The binder covered a patch of the urease accessory protein UreE where exposed leucine and phenylalanine side chains lay among loops carrying glutamates and accessible backbone groups. All structures and outcomes described here came from computational prediction, and none was measured in an assay.

Target sequence: MLTFTERLPPRHTASSPPPETVLFSLLLTAEERTRSRYRLDSPEGFSLCFRLPRGTILQDRDFLRGENGEIIQIIAKPEPVITITAPSTDLLLKAAYHLGNRHVALEINPDYLRLAPDSVLQAMLEGLGLAVNEEIAPFNPEIGAYQHYHDLEEAKKG

Starting design, a 78-residue minibinder: QETPRERRLREEYEARYEAVRDKFRIAAVHLFEDITEKFGMKKGGSRALMRILLAILRAIVRVLRRIFEREYQEALAQ

Modelled complex:
Amino acid sequence: MLTFTERLPPRHTASSPPPETVLFSLLLTAEERTRSRYRLDSPEGFSLCFRLPRGTILQDRDFLRGENGEIIQIIAKPEPVITITAPSTDLLLKAAYHLGNRHVALEINPDYLRLAPDSVLQAMLEGLGLAVNEEIAPFNPEIGAYQHYHDLEEAKKG
Amino acid sequence: QETPRERRLREEYEARYEAVRDKFRIAAVHLFEDITEKFGMKKGGSRALMRILLAILRAIVRVLRRIFEREYQEALAQ
Repeated sequence: MLTFTERLPPRHTASSPPPETVLFSLLLTAEERTRSRYRLDSPEGFSLCFRLPRGTILQDRDFLRGENGEIIQIIAKPEPVITITAPSTDLLLKAAYHLGNRHVALEINPDYLRLAPDSVLQAMLEGLGLAVNEEIAPFNPEIGAYQHYHDLEEAKKG
Repeated sequence: QETPRERRLREEYEARYEAVRDKFRIAAVHLFEDITEKFGMKKGGSRALMRILLAILRAIVRVLRRIFEREYQEALAQ
């Protein structure tokens, strides 16, 4: 069983592990990336254990270090999402505001928004004039201001 | 700069390299688990074994990279 205890600092790319030192990549959905302490059996038959500090949220392309010095990379697993586009940036910005007010986990991009499938929210968004497309894609919801602040404090320690 | 043909060829050979590399990576993890379970290794022994397996894997991956780069260049010349 491989046990991972440490998230390496992703914003220090000069200190990123050499690609040849990565033991494997692990595909995790957005929800799975929010779990700091759990066990997982990989499709390849690996028994994996995660014992990260409580409240750790993993991001796409993060590196983890294991108890034996091994390094793996986390990759956002393509999953069911709805992708939201609008005829104007103004409408897209308004949609993001209203979804944020509802505490929706939301991926924010210049030309589209993305969220987990939700038939009620989809109907609301279509009623506001937004286009909604169901697809399988990586989902990287916006991290909260607290997590962003926490990441900045960890970078200062490095 | 890079033509569409050159890009497709590079992506093809990169994918072939990654597939073989990943098989060696999977084998290394299974070997680590098998050895540590069979011999009941403690933390210090498991760390030493992982270091050895990673060094061997790193050497294999370097050789694989050279082989697939050479094959890509030969294919590009055709």

Two binder helices formed the interface. On helix 1, V29 sat against target L2, L23, F24 and F46, flanked by binder I26 and F32, while R25, H30 and E33 hydrogen-bonded to the target backbone at V22, E44 and S47, respectively. On helix 2, R47 bonded to the backbone of target E67, M50 lay against target L23, N68 and E70, L54 met target L23, and R58 met target E20. This design was the current lead at the outset.

In trial 1, V29I/H30V/M50D ranked far worse. The binder could not be placed with confidence, so its new contacts were uncertain. Valine cannot supply the side-chain hydrogen bond of a histidine, and aspartate at binder position 50 would bring negative charge close to target L23 and E70. Either change may have contributed.

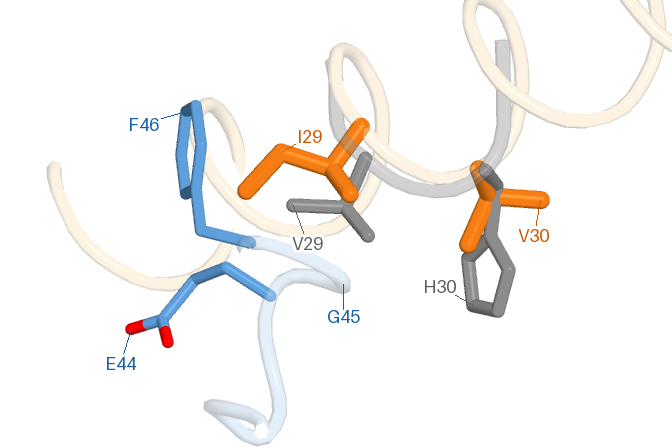
V29I and H30V with target E44, G45 and F46, the old binder overlaid on the new pose; close-ups show old side chains in gray, new ones in orange and target residues in blue. In every panel, a dashed line is a polar contact in that particular model; a bond that most other predictions lack is treated as absent in the text.

With V29W/M50N/L54Y in trial 2, predicted affinity decreased sharply, and no reliable pose emerged. All three original side chains had touched target L23. Exchanging them for two bulky aromatics and a short amide probably spoiled the nonpolar fit around that leucine.

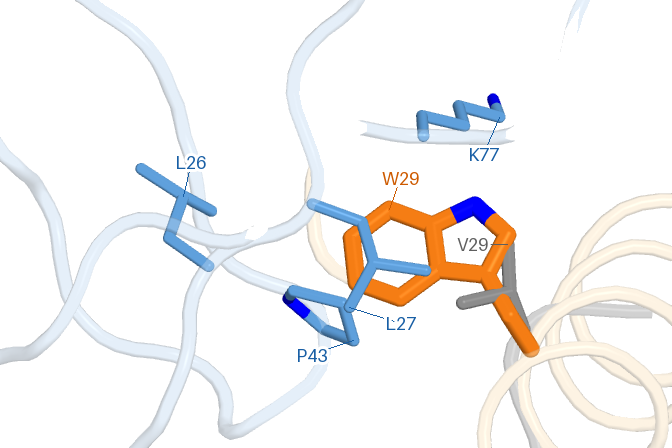
V29W with target L26, L27, P43 and K77, the old binder overlaid on the new pose.

Trial 3 introduced D22R/F24I/S46K, and computed binding went down. Binder R22 gained a salt bridge to target E44, while binder positions 24 and 46 made little or no contact before or after. Elsewhere, binder E33 gained a bond to the backbone of target M1, but binder R25 lost its hold on target V22 and L23, and V29 also left that leucine. These losses apparently outweighed the gains.

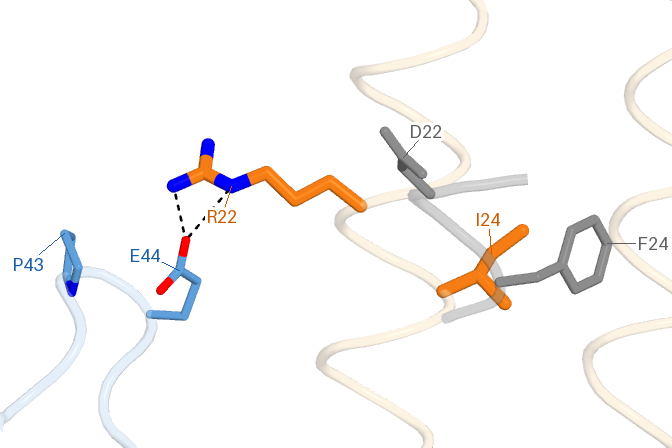
D22R and F24I with target P43 and E44.

In trial 4, R47Y/R58H was predicted to be very harmful, leaving the binder's position unresolved. The two helix 2 arginines had reached target E67, N68 and E20. Their length and positive charge plausibly suited these acidic edges better than tyrosine and histidine did, although the two losses could not be separated.

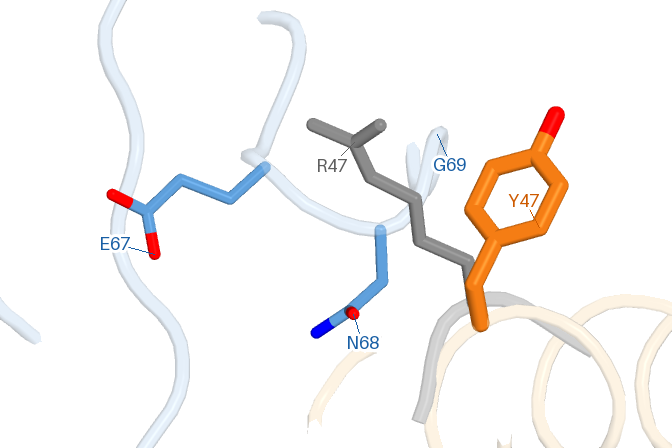
R47Y with target E67, N68 and G69.

R25E/I26Y/V29W, tested in trial 5, ranked far worse and gave no dependable pose. Glutamate could not replace binder R25 as a hydrogen-bond donor to the backbone of target V22. The larger rings at binder positions 26 and 29 may also have crowded target F46, which both original residues had touched.

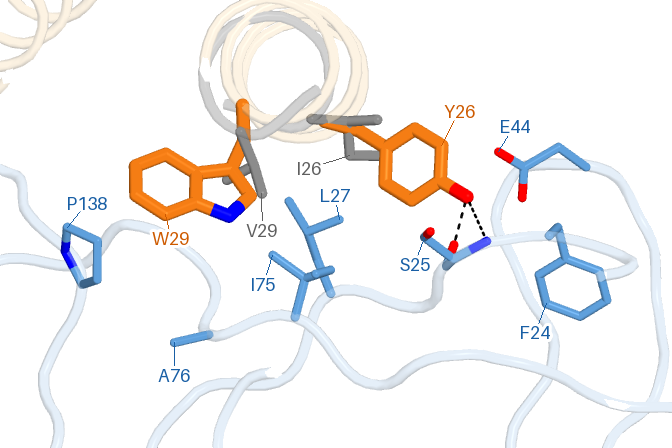
V29W and I26Y with target F24, S25, L27 and E44, the old binder overlaid on the new pose.

Trial 6 combined V29F/E33W/M50Q, and predicted affinity decreased. The binder moved to another surface, with F29 against target M124 and L128, W33 against target R102, V104 and M124, and Q50 against target V120. The move suggested that the new side chains, taken together, fitted the original site poorly.

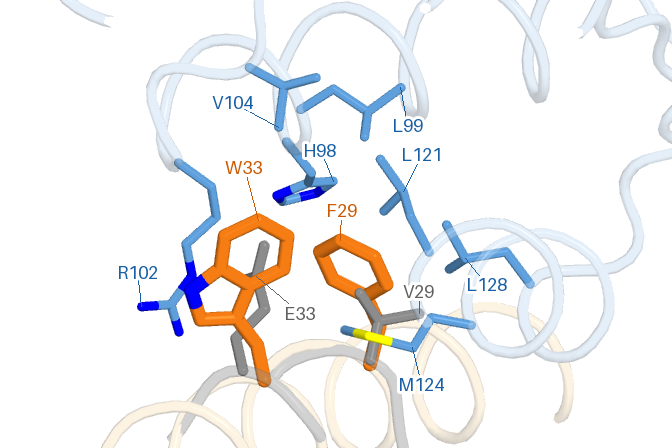
V29F and E33W with target R102, V104, M124 and L128, the old binder overlaid on the new pose.

With E33L/L57H in trial 7, computed binding went down. Binder position 33 traded its hydrogen bond to target S47 for nonpolar contact with target M1 and L2. Binder position 57 stayed marginal, grazing target E20 instead of L23. The contacts of binder R25, V29 and H30 with target L23, F24 and G45, respectively, disappeared, suggesting a less snug helix 1.

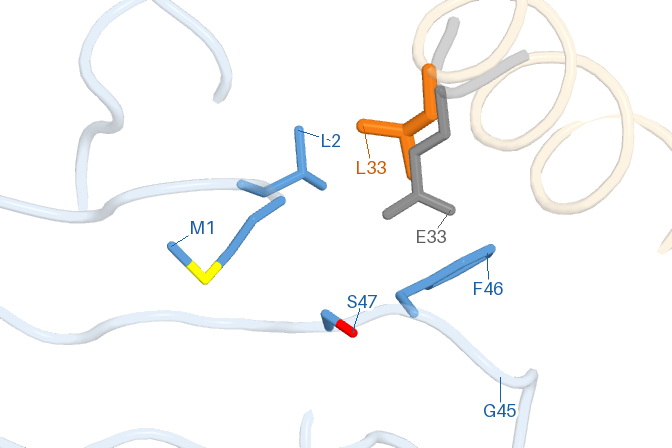
E33L with target M1, L2, G45, F46 and S47.

In trial 8, E33L/L54M ranked slightly better and became the current lead. Binder L33 again gave up the bond to target S47, this time touching target F46 as well as M1 and L2. The longer, flexible M54 kept the contact with target L23 and added T21. Since E33L appeared in both trials 7 and 8, the difference between them lay with L57H, L54M or both.

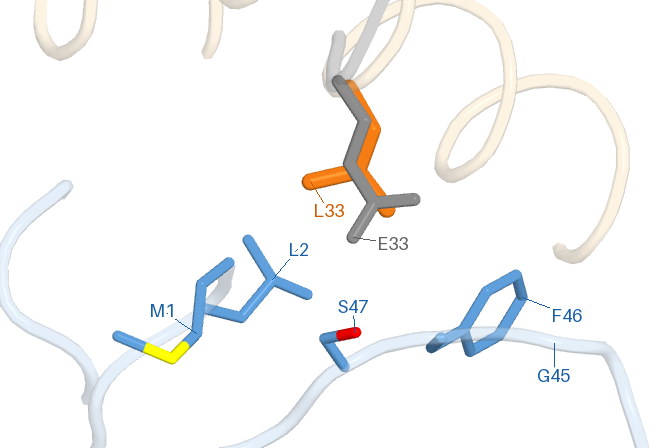
E33L with target M1, L2, G45, F46 and S47.

Trial 9 applied R25V/L33M/M50W, and predicted affinity decreased steeply. No trustworthy pose was available to explain the result. Valine removed the side chain that had bonded to target V22 and is a poor helix former, while tryptophan may have been too large for the space binder M50 had occupied among target L23, N68 and E70.

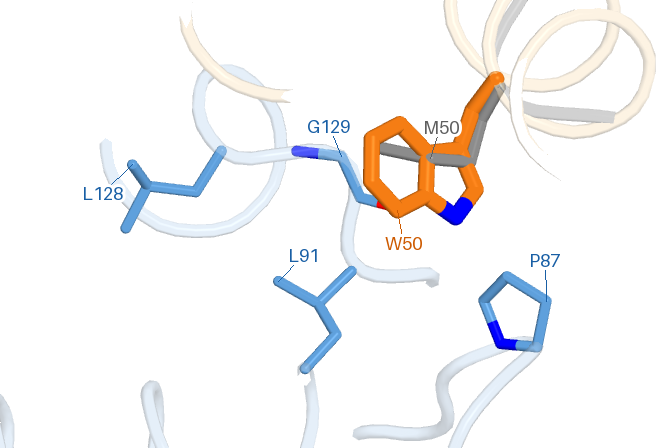
M50W with target P87, L91, L128 and G129, the old binder overlaid on the new pose.

With R25G/H30R/M54R in trial 10, computed binding went up, and all three edits entered the current lead. Binder R54 replaced nonpolar contacts at target T21 and L23 with hydrogen bonds to the backbone of T21 and G69, spanning two segments of the target. Binder R30 kept the backbone bond to target E44 and lay against that acidic residue instead of F46. G25 lost the bond to target V22, but binder R21 now reached target V22 and S25, and binder D22 met target F24. These gains may have offset that bond and the lost contacts of binder V29 with target L23 and binder L33 with target L2.

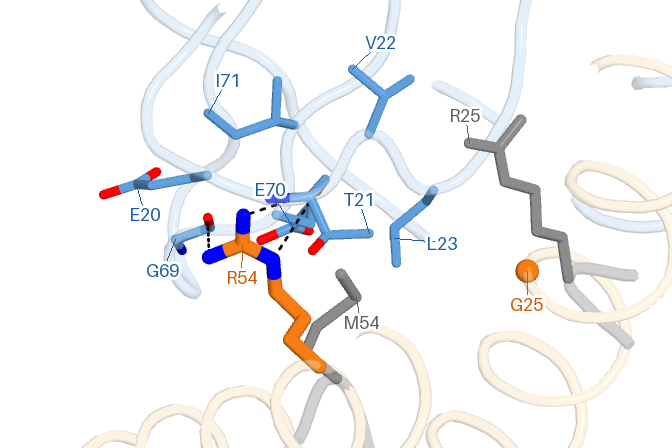
M54R and R25G with target T21, V22, L23, G69 and E70.

G25R/R30H/S46R was predicted to be harmless in trial 11, but brought no gain and was not kept. The restored R25 bonded to the backbone of target P19 and V22, H30 exchanged target E44 for F46, and R46 bonded to target M1 and N68. Binder R21 and D22 lost their recently gained contacts, suggesting two roughly equivalent ways to engage this stretch of the target.

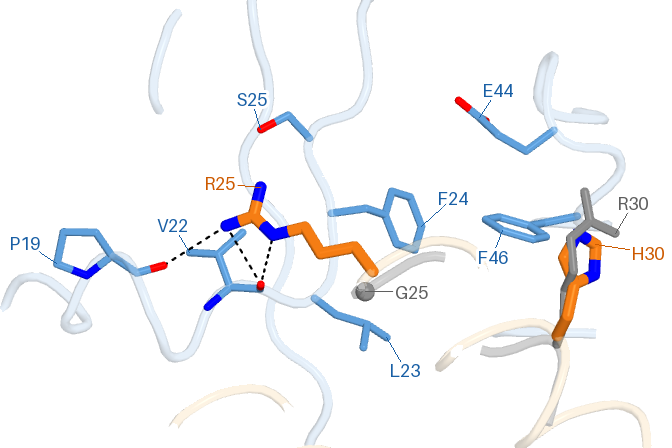
G25R and R30H with target P19, V22, L23, E44 and F46.

In trial 12, G25Y/E37L/K43W ranked far worse, and the binder's placement became uncertain. Binder E37 had bonded to the backbone of target M1, which a leucine side chain cannot do. G25 had only skimmed target L23, and K43 target E67 and N68, so those contacts said little about how the new aromatic rings contributed.

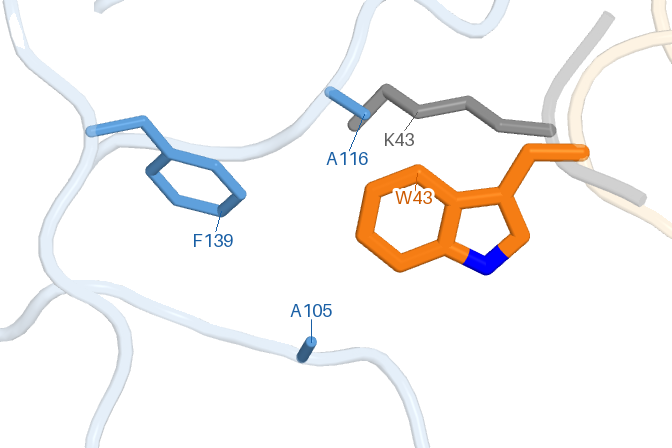
K43W with target A105, A116 and F139, the old binder overlaid on the new pose.

Trial 13 tested R21M/V29F/R58H, and computed binding went down sharply, with no reliable pose. Methionine could not reproduce the hydrogen bond from binder R21 to target S25, and R58H removed an arginine near target E20. Phenylalanine may have overfilled the space among target L2, F24 and F46, consistent with every other design that enlarged binder V29.

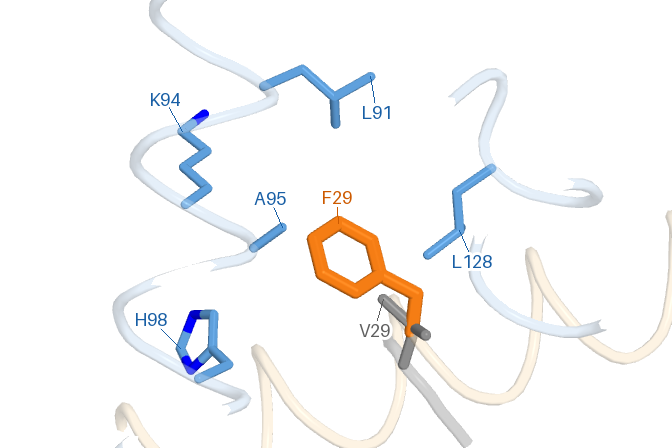
V29F with target L91, K94, A95, H98 and L128, the old binder overlaid on the new pose.

In trial 14, D22H/S46Q/L57Y was predicted to be slightly helpful and became the current lead. Whereas binder L57 had scarcely reached the target, Y57 lay against target E20, V22 and L23 and bonded to the V22 backbone, a dual role suited to a ring bearing a hydroxyl. Binder H22 still touched target F24 but lacked the aspartate's bond to S25, and Q46 remained peripheral. Binder R21 switched its hydrogen bond from target S25 to V22, and binder R47 gained one to target N68. The tyrosine was a plausible contributor but was not tested alone.

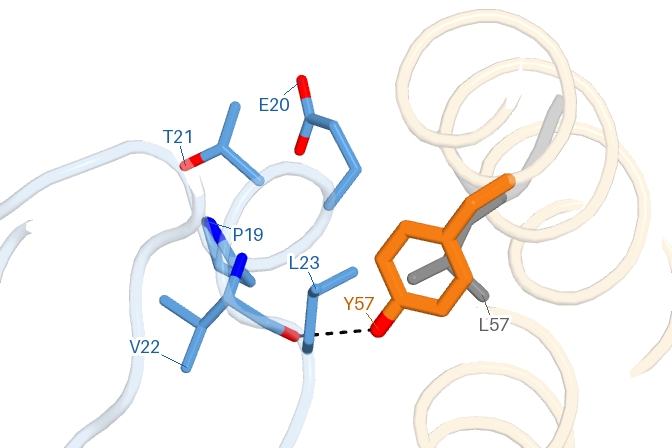
L57Y with target P19, E20, T21, V22 and L23.

Q46K/R54M/Y57L left predicted affinity about unchanged in trial 15, and the current lead was retained. Binder positions 54 and 57 lost their backbone bonds to target G69 and V22, while position 46 stayed marginal. In exchange, binder M50, M54 and L57 gathered around target L23, and H22 bonded to target E44. Nonpolar packing thus seemed able to stand in for some of the hydrogen bonding.

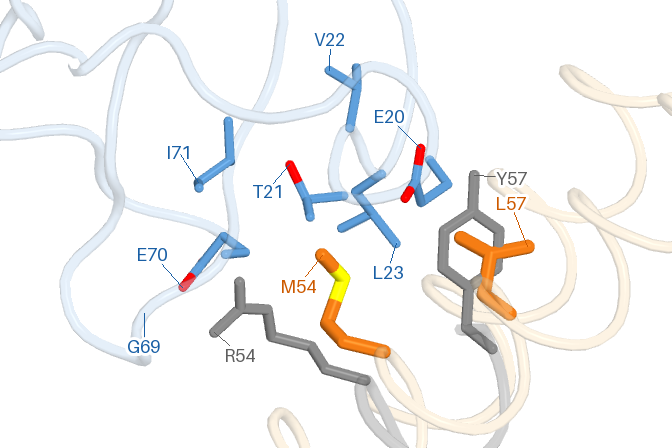
Y57L and R54M with target E20, T21, V22, L23 and G69.

The best design overall came from trial 14 and carried D22H/R25G/H30R/E33L/S46Q/L54R/L57Y relative to the start. It ranked far better than the starting design, and its interface was predicted with confidence.

Final design: QETPRERRLREEYEARYEAVRHKFGIAAVRLFLDITEKFGMKKGGQRALMRILRAIYRAIVRVLRRIFEREYQEALAQ

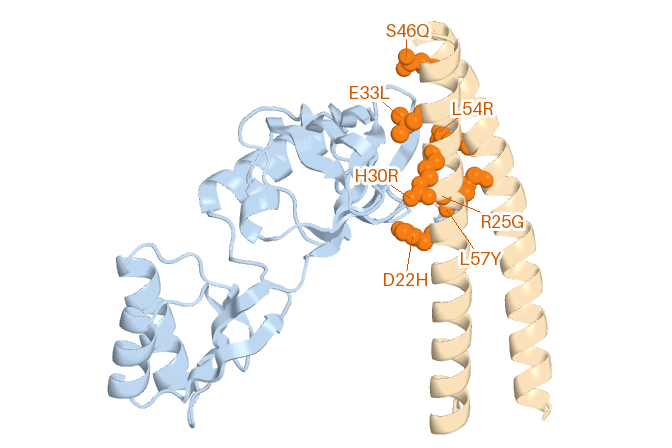
The whole final complex, with the target in pale blue, the binder in pale orange and the side chains that differ from the start as orange spheres.

The predictions favored a compact nonpolar center on binder helix 1, with I26, V29, F32 and L33 covering target M1, L2, F24 and F46, supported by M50 on helix 2. Around it they favored long, basic side chains. Binder R21, R30, R47 and R54 hydrogen-bonded to the target backbone, and K43 and R62 formed salt bridges with target E67 and E20, while Y57 and R58 covered the target segment from E20 to L23. Some positions allowed alternatives: methionine and leucine at binder 54 and 57 served about as well as arginine and tyrosine, glycine or arginine was accepted at 25, histidine or arginine at 30, and several polar residues at 46.

The predictions disfavored designs that enlarged binder V29, made M50 polar or bulky, or replaced the arginines at 21, 47 or 58. Because every trial combined edits, these were patterns across designs and not isolated effects. Overall, the favored binder kept a small hydrophobic residue at position 29 and offered hydrogen-bond donors and positive charge to the target's acidic rim.